Client: The target is the microcin J25-processing protein McjB C-terminal domain-containing protein from Pseudomonas. Its site mixes acidic side chains with nonpolar patches and exposed backbone. How can a minibinder cover it without stranding polar groups away from water?

Target sequence: MLDISAVILKSKLGRTRKDAQVDTCSVFAAALYDFLIDRGIPTKMVTAVKKGLGAWAHAVVEVDGRYFDSLGEFSISTYRDRARIHPSVNIDVSYVPDTRADCFEEEFIEMYNFYLRMLNKAVA

Starting binder: MVVKVRYAGKYYPALLLEVYGDSAYVNILYKGRVIFRQIKKSRISKKKKGTEEDKEEILRLLRQ

Consultant: We can compare each design with the template, the best design so far. All structures and effects on binding here are computed, with nothing measured in a laboratory.

Client: Take E18Q, S23V and K40R together. Binder Glu18 and Ser23 only graze target Ala55 and Val22, respectively, while binder Lys40 pairs with target Asp19 and contacts Asp23.

Consultant: The modelled interface improves, and this becomes the template. Gln18 and Val23 sit more closely against their partners. Arg40 keeps the lysine's contacts, though near the like charge of target Lys18, and binder Gln38 gains hydrogen bonds to target Ala57 and His58. Closer packing may help, but no single substitution can take the credit.

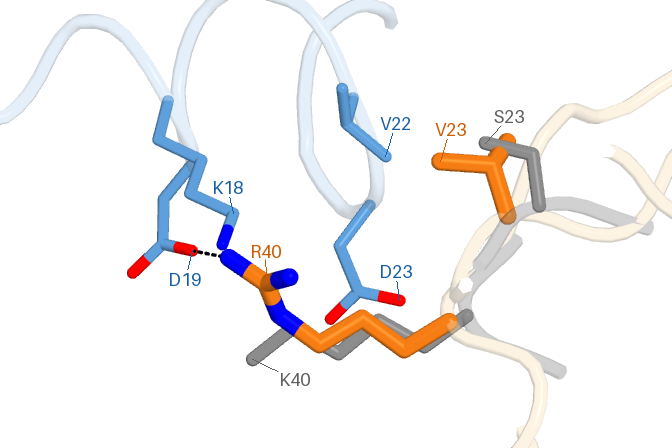
K40R and S23V near target Lys18, Asp19, Val22 and Asp23, with old side chains gray, new ones orange and target residues blue. In every panel, a dashed line is a polar contact in that particular model; only those that persist from model to model count as bonds in the text.

Client: What about Y7L, in the first strand? Binder Tyr7 hydrogen-bonds to target Asp102 and rests against Phe108.

Consultant: The modelled interface deteriorates sharply, and no reliable placement emerges. Leucine lacks both the ring and the hydroxyl, and either loss could matter.

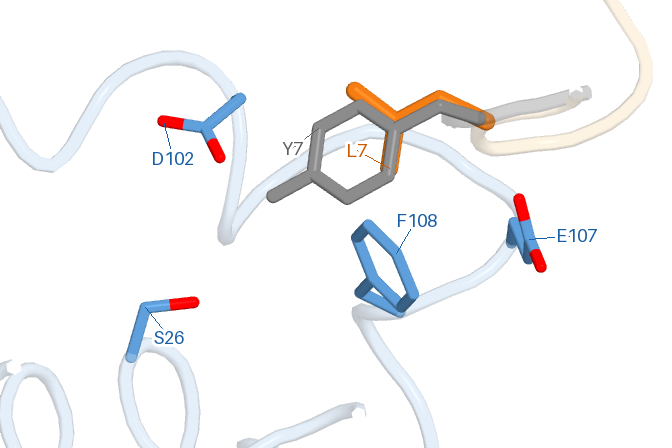
Y7L overlaid on the template's pose, near target Asp102 and Phe108.

Client: And R37F, in the fourth strand? Binder Arg37 touches target Ser26 and forms salt bridges with Asp98 and Asp102.

Consultant: There is a large deterioration in the modelled interface, leaving the binder's position uncertain. A neutral ring probably cannot compensate two carboxylates as arginine does.

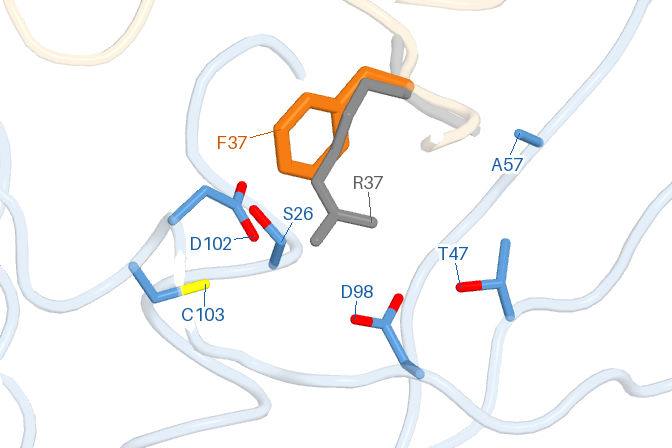
R37F overlaid on the template's pose, near target Ser26, Asp98 and Asp102.

Client: Q18R replaces the second-strand glutamine lying against target Ala55. What happens?

Consultant: It improves the modelled interface and is carried forward. Arg18 has no persistent target contact here, although binder Arg33 gains a hydrogen bond to target Thr99. Extra positive charge may suit this acidic site, but the local contacts do not explain the gain.

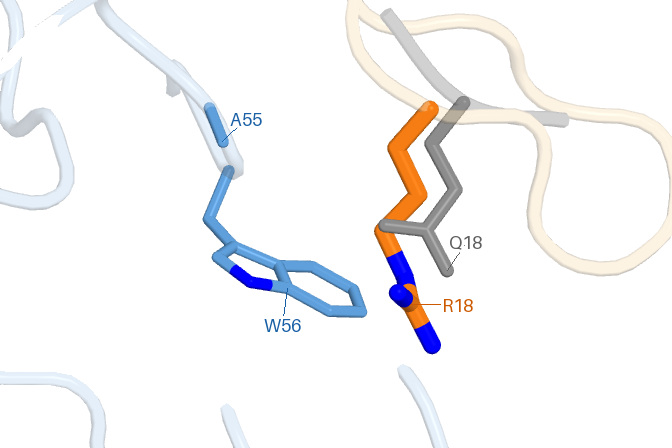
Q18R beside target Ala55 and Trp56.

Client: How does Y25L fare? Binder Tyr25, in the third strand, covers target Ala55, Trp56 and Ala57 and hydrogen-bonds to Tyr79.

Consultant: The modelled interface deteriorates greatly, with no dependable binding arrangement. Branched leucine probably cannot cover that stretch as a flat ring does.

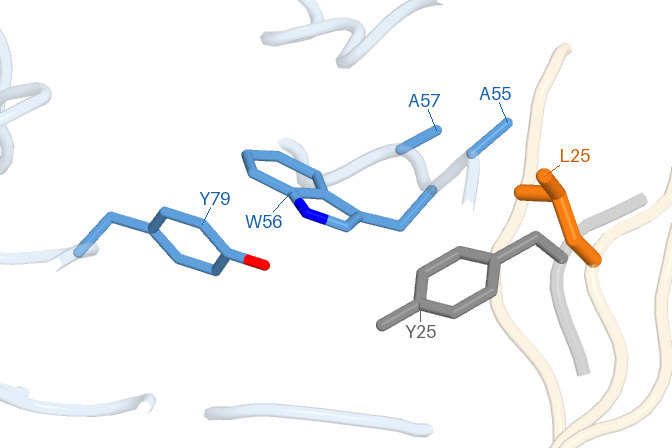
Y25L with target Ala55, Trp56, Ala57 and Tyr79.

Client: Y7H puts histidine where the binder's tyrosine meets target Asp102 and Phe108. What follows?

Consultant: A steep deterioration of the modelled interface. The binder shifts, His7 lies against target Glu105 instead, and binder Ala8 loses its contacts with target Glu107 and Phe108. The shorter side chain seems unable to reach tyrosine's partners.

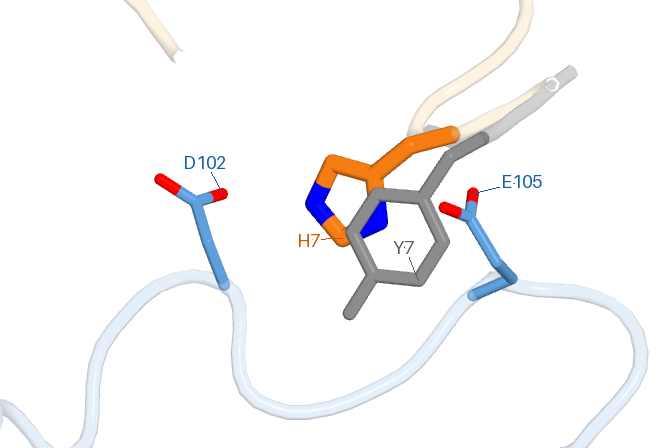
Y7H near target Asp102 and Glu105, with the old binder overlaid on the new pose.

Client: Consider V23L, I39R and R43L together. Binder Val23 touches target Val22, binder Ile39 skims target Asp23, and the binder's loop residue Arg43 pairs with target Asp23 and Glu107.

Consultant: Together they make the modelled interface deteriorate severely. Leu23 keeps the valine's contact, and Arg39 takes over both salt bridges as Leu43 gives them up. Binder Tyr30 and Arg33 also lose contacts. Relocating the charge may disturb the fit, though the three effects cannot be separated.

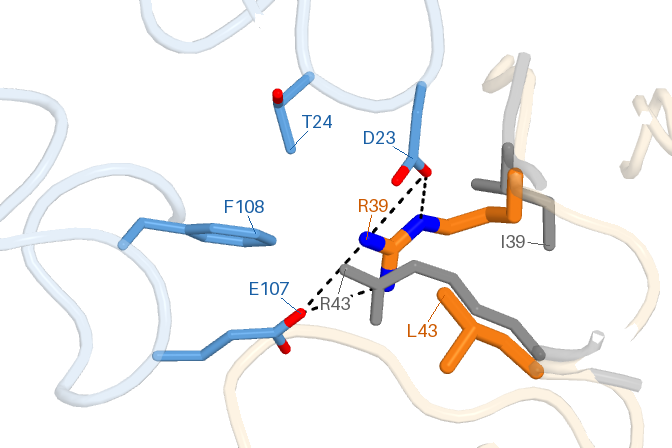
I39R and R43L near target Asp23 and Glu107.

Client: What of R43H alone, changing that same partner of target Asp23 and Glu107?

Consultant: Again the modelled interface deteriorates sharply, this time without a trustworthy placement. Histidine is shorter and mostly neutral, so it probably cannot sustain those salt bridges.

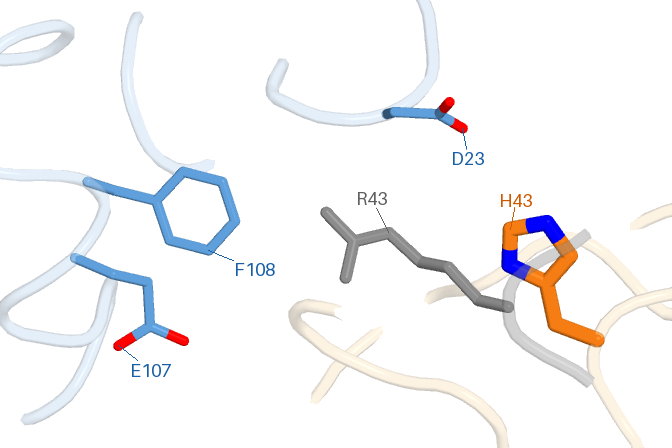
R43H with target Asp23, Glu107 and Phe108.

Client: L17Q changes a second-strand leucine that touches target Ala55. Does it matter?

Consultant: The modelled interface holds about level, so the template keeps leucine. Gln17 contacts target Leu53, Gly54 and Ala55 and hydrogen-bonds to the Leu53 backbone. That bond may merely repay the cost of taking an amide out of water.

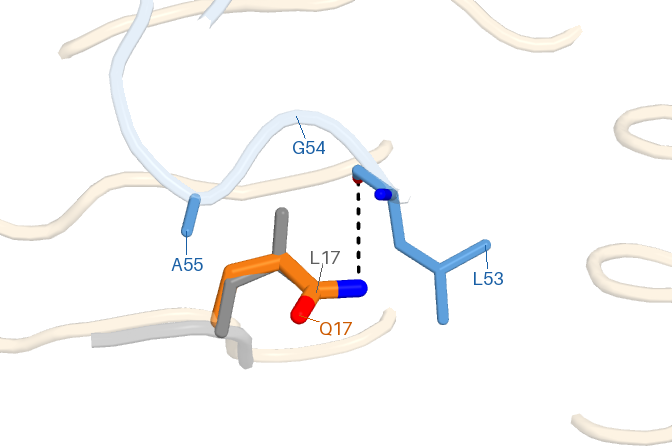
L17Q beside target Leu53, Gly54 and Ala55.

Client: And Y7F? It removes the hydroxyl that binder Tyr7 offers target Asp102, leaving the ring that meets Phe108.

Consultant: The modelled interface deteriorates drastically, and the binder cannot be placed with confidence. Taken with leucine and histidine, this suggests that the position needs a hydrogen-bond donor held at tyrosine's reach.

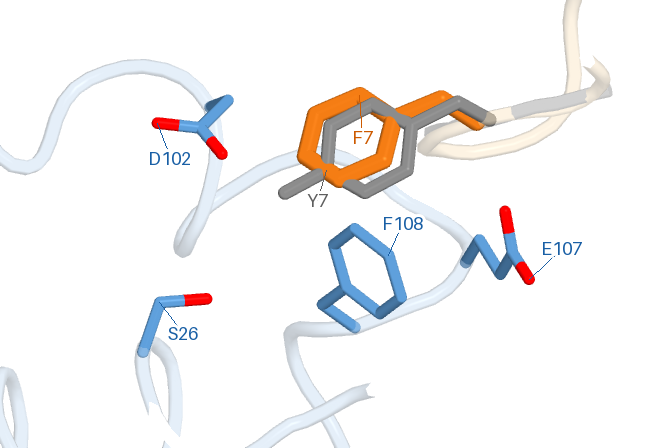
Y7F overlaid on the template's pose, near target Asp102 and Phe108.

Client: How about Y30N? Binder Tyr30, in the third strand, lies across target Ala101, Asp102 and Glu105, hydrogen-bonding to the last.

Consultant: This causes a large deterioration in the modelled interface, with no clear docking position. Asparagine can form hydrogen bonds but is probably too small to span that surface.

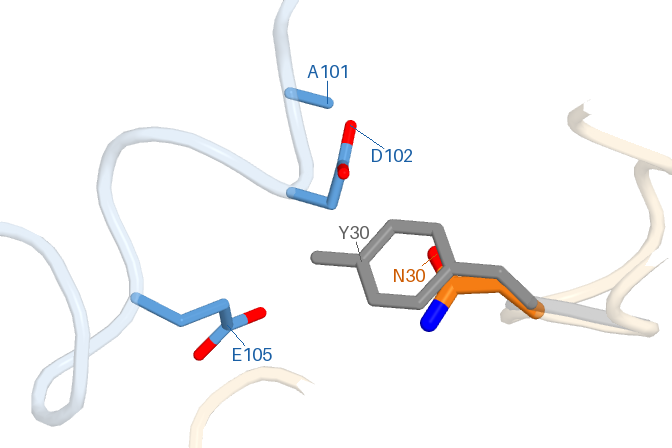
Y30N overlaid on the template's pose, near target Ala101, Asp102 and Glu105.

Client: Q38N shortens a fourth-strand glutamine that touches target Cys25 and hydrogen-bonds to His58 and the Ala57 backbone. What results?

Consultant: The modelled interface improves, so Asn38 joins the template. It hydrogen-bonds to the backbones of target Asp23 and Ala57. The shorter amide may link these two segments with less flexibility to surrender.

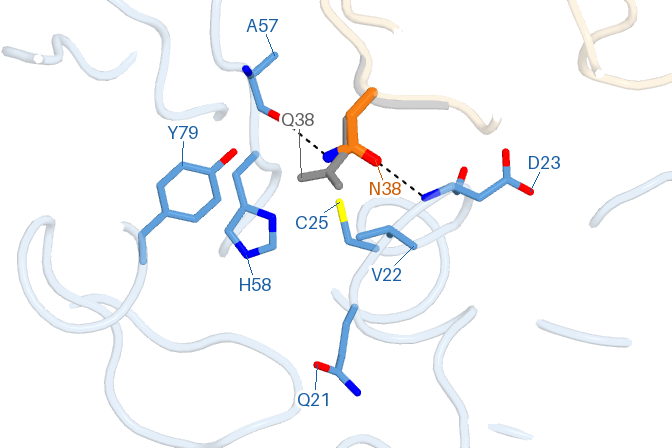
Q38N among target Asp23, Cys25, Ala57 and His58.

Client: Then N38M, replacing that link between target Asp23 and Ala57?

Consultant: With methionine, the modelled interface deteriorates greatly. Met38 touches target Cys25 but makes neither hydrogen bond, probably leaving backbone polar groups without partners.

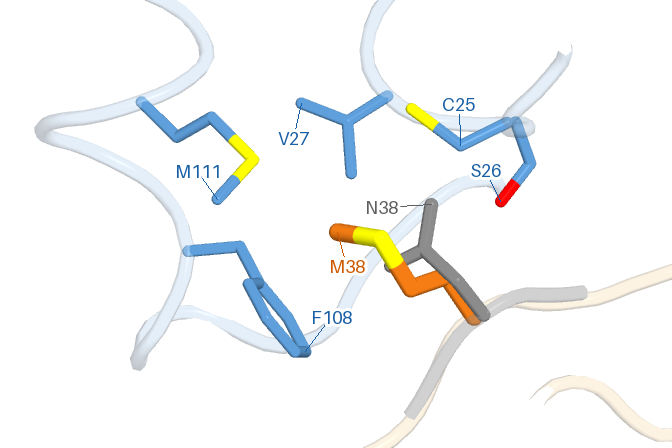
N38M near target Cys25 and Ser26, with the old binder overlaid on the new pose.

Client: What does Y25F do? Binder Tyr25 lays its ring on target Ala55 through Ala57 and offers its hydroxyl to Tyr79.

Consultant: It leaves the modelled interface essentially unchanged, and the template stays. Phe25 keeps the packing without the hydrogen bond. Given the leucine result, the ring appears to be what counts here.

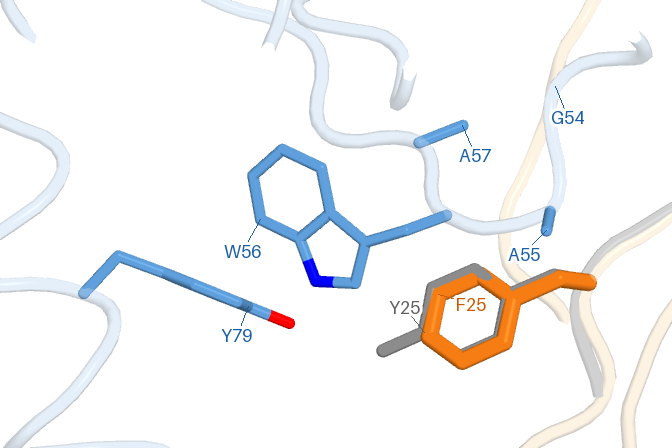
Y25F with target Ala55, Trp56, Ala57 and Tyr79.

Client: In the current template, binder Arg18 rests against target Trp56. What about R18V?

Consultant: The modelled interface is much the same, and arginine stays. Val18 also contacts that tryptophan, so positive charge looks dispensable here, which weakens the earlier charge explanation.

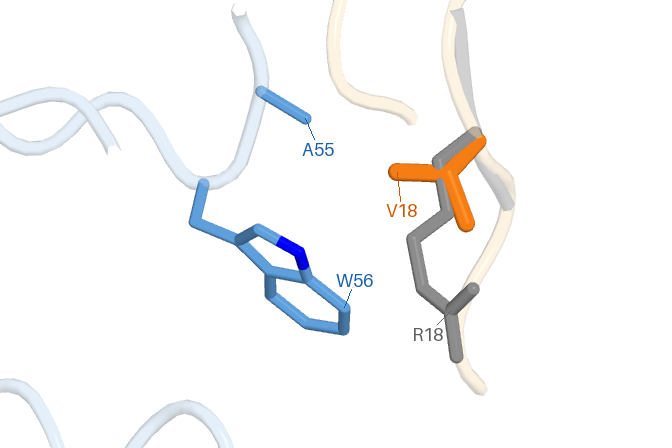
R18V beside target Ala55 and Trp56.

Client: Now L17N, Y20Q and V23F together. On the target, the leucine touches Gly54 and Ala55, the tyrosine Arg84, and the valine Val22.

Consultant: The modelled interface deteriorates, though less steeply than in the other setbacks. Asn17 and Gln20 have no lasting target contacts, while Phe23 still meets target Val22. Binder Asn38 loses one hydrogen bond and binder Arg40 its salt bridge. Lost packing or the bulkier ring could be responsible.

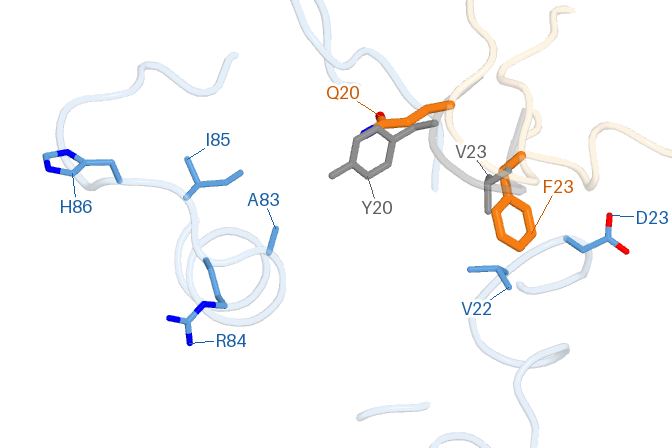
V23F and Y20Q near target Val22, Asp23 and Arg84.

Client: And R33S, where a fourth-strand arginine leans on target Thr99?

Consultant: No appreciable change in the modelled interface, so the template stands. Ser33 makes no consistent contact, while binder Asp22 gains a salt bridge with target Lys18. The old contact is perhaps minor, or its loss is offset.

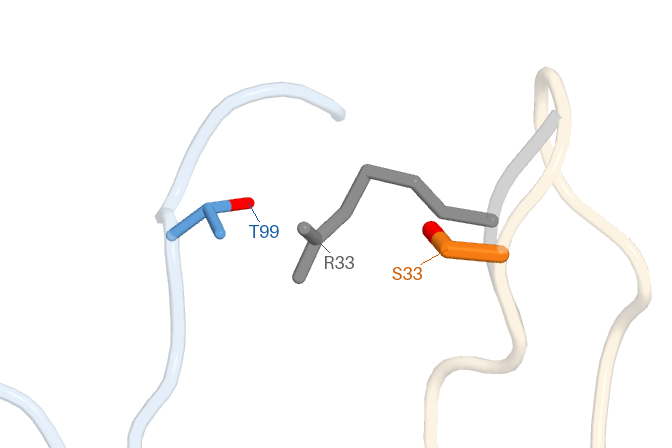
R33S beside target Thr99.

Client: Which design is best overall?

Consultant: The one carrying E18R, S23V, Q38N and K40R. Its modelled interface is greatly improved over the start and confidently predicted.

Final binder: MVVKVRYAGKYYPALLLRVYGDVAYVNILYKGRVIFRNIRKSRISKKKKGTEEDKEEILRLLRQ

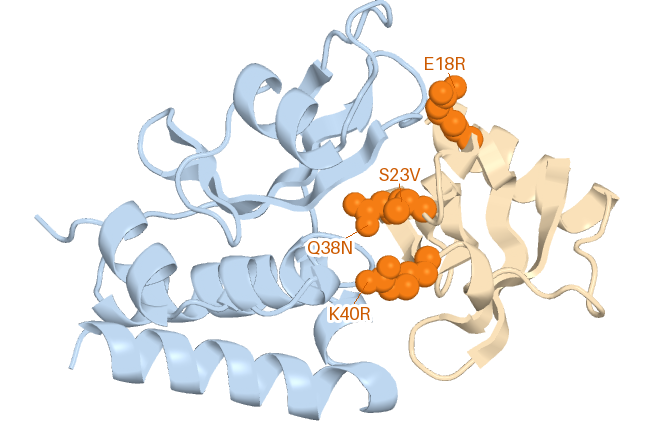
The final complex, with the target pale blue, the binder pale orange and side chains that differ from the start as orange spheres.

Client: So what does this target want from a binder?

Consultant: The predictions favor well-placed partners for its acids: binder Arg37 for target Asp98 and Asp102, and binder Arg43 for target Asp23 and Glu107. They also favor tyrosines at binder positions 7 and 30, combining packing with hydrogen bonds to target Asp102 and Glu105, respectively. Position 25 prefers an aromatic ring, with or without a hydroxyl, and position 38 a short amide that reaches the target backbone.

Binder positions 17, 18 and 33 tolerate the single substitutions tried, while Val23 and Arg40 are supported only as part of a group. For predicted binding, avoid replacing Arg37 or Arg43 with neutral residues, shrinking the key aromatic side chains, removing the Tyr7 hydroxyl, or putting a long nonpolar side chain at position 38.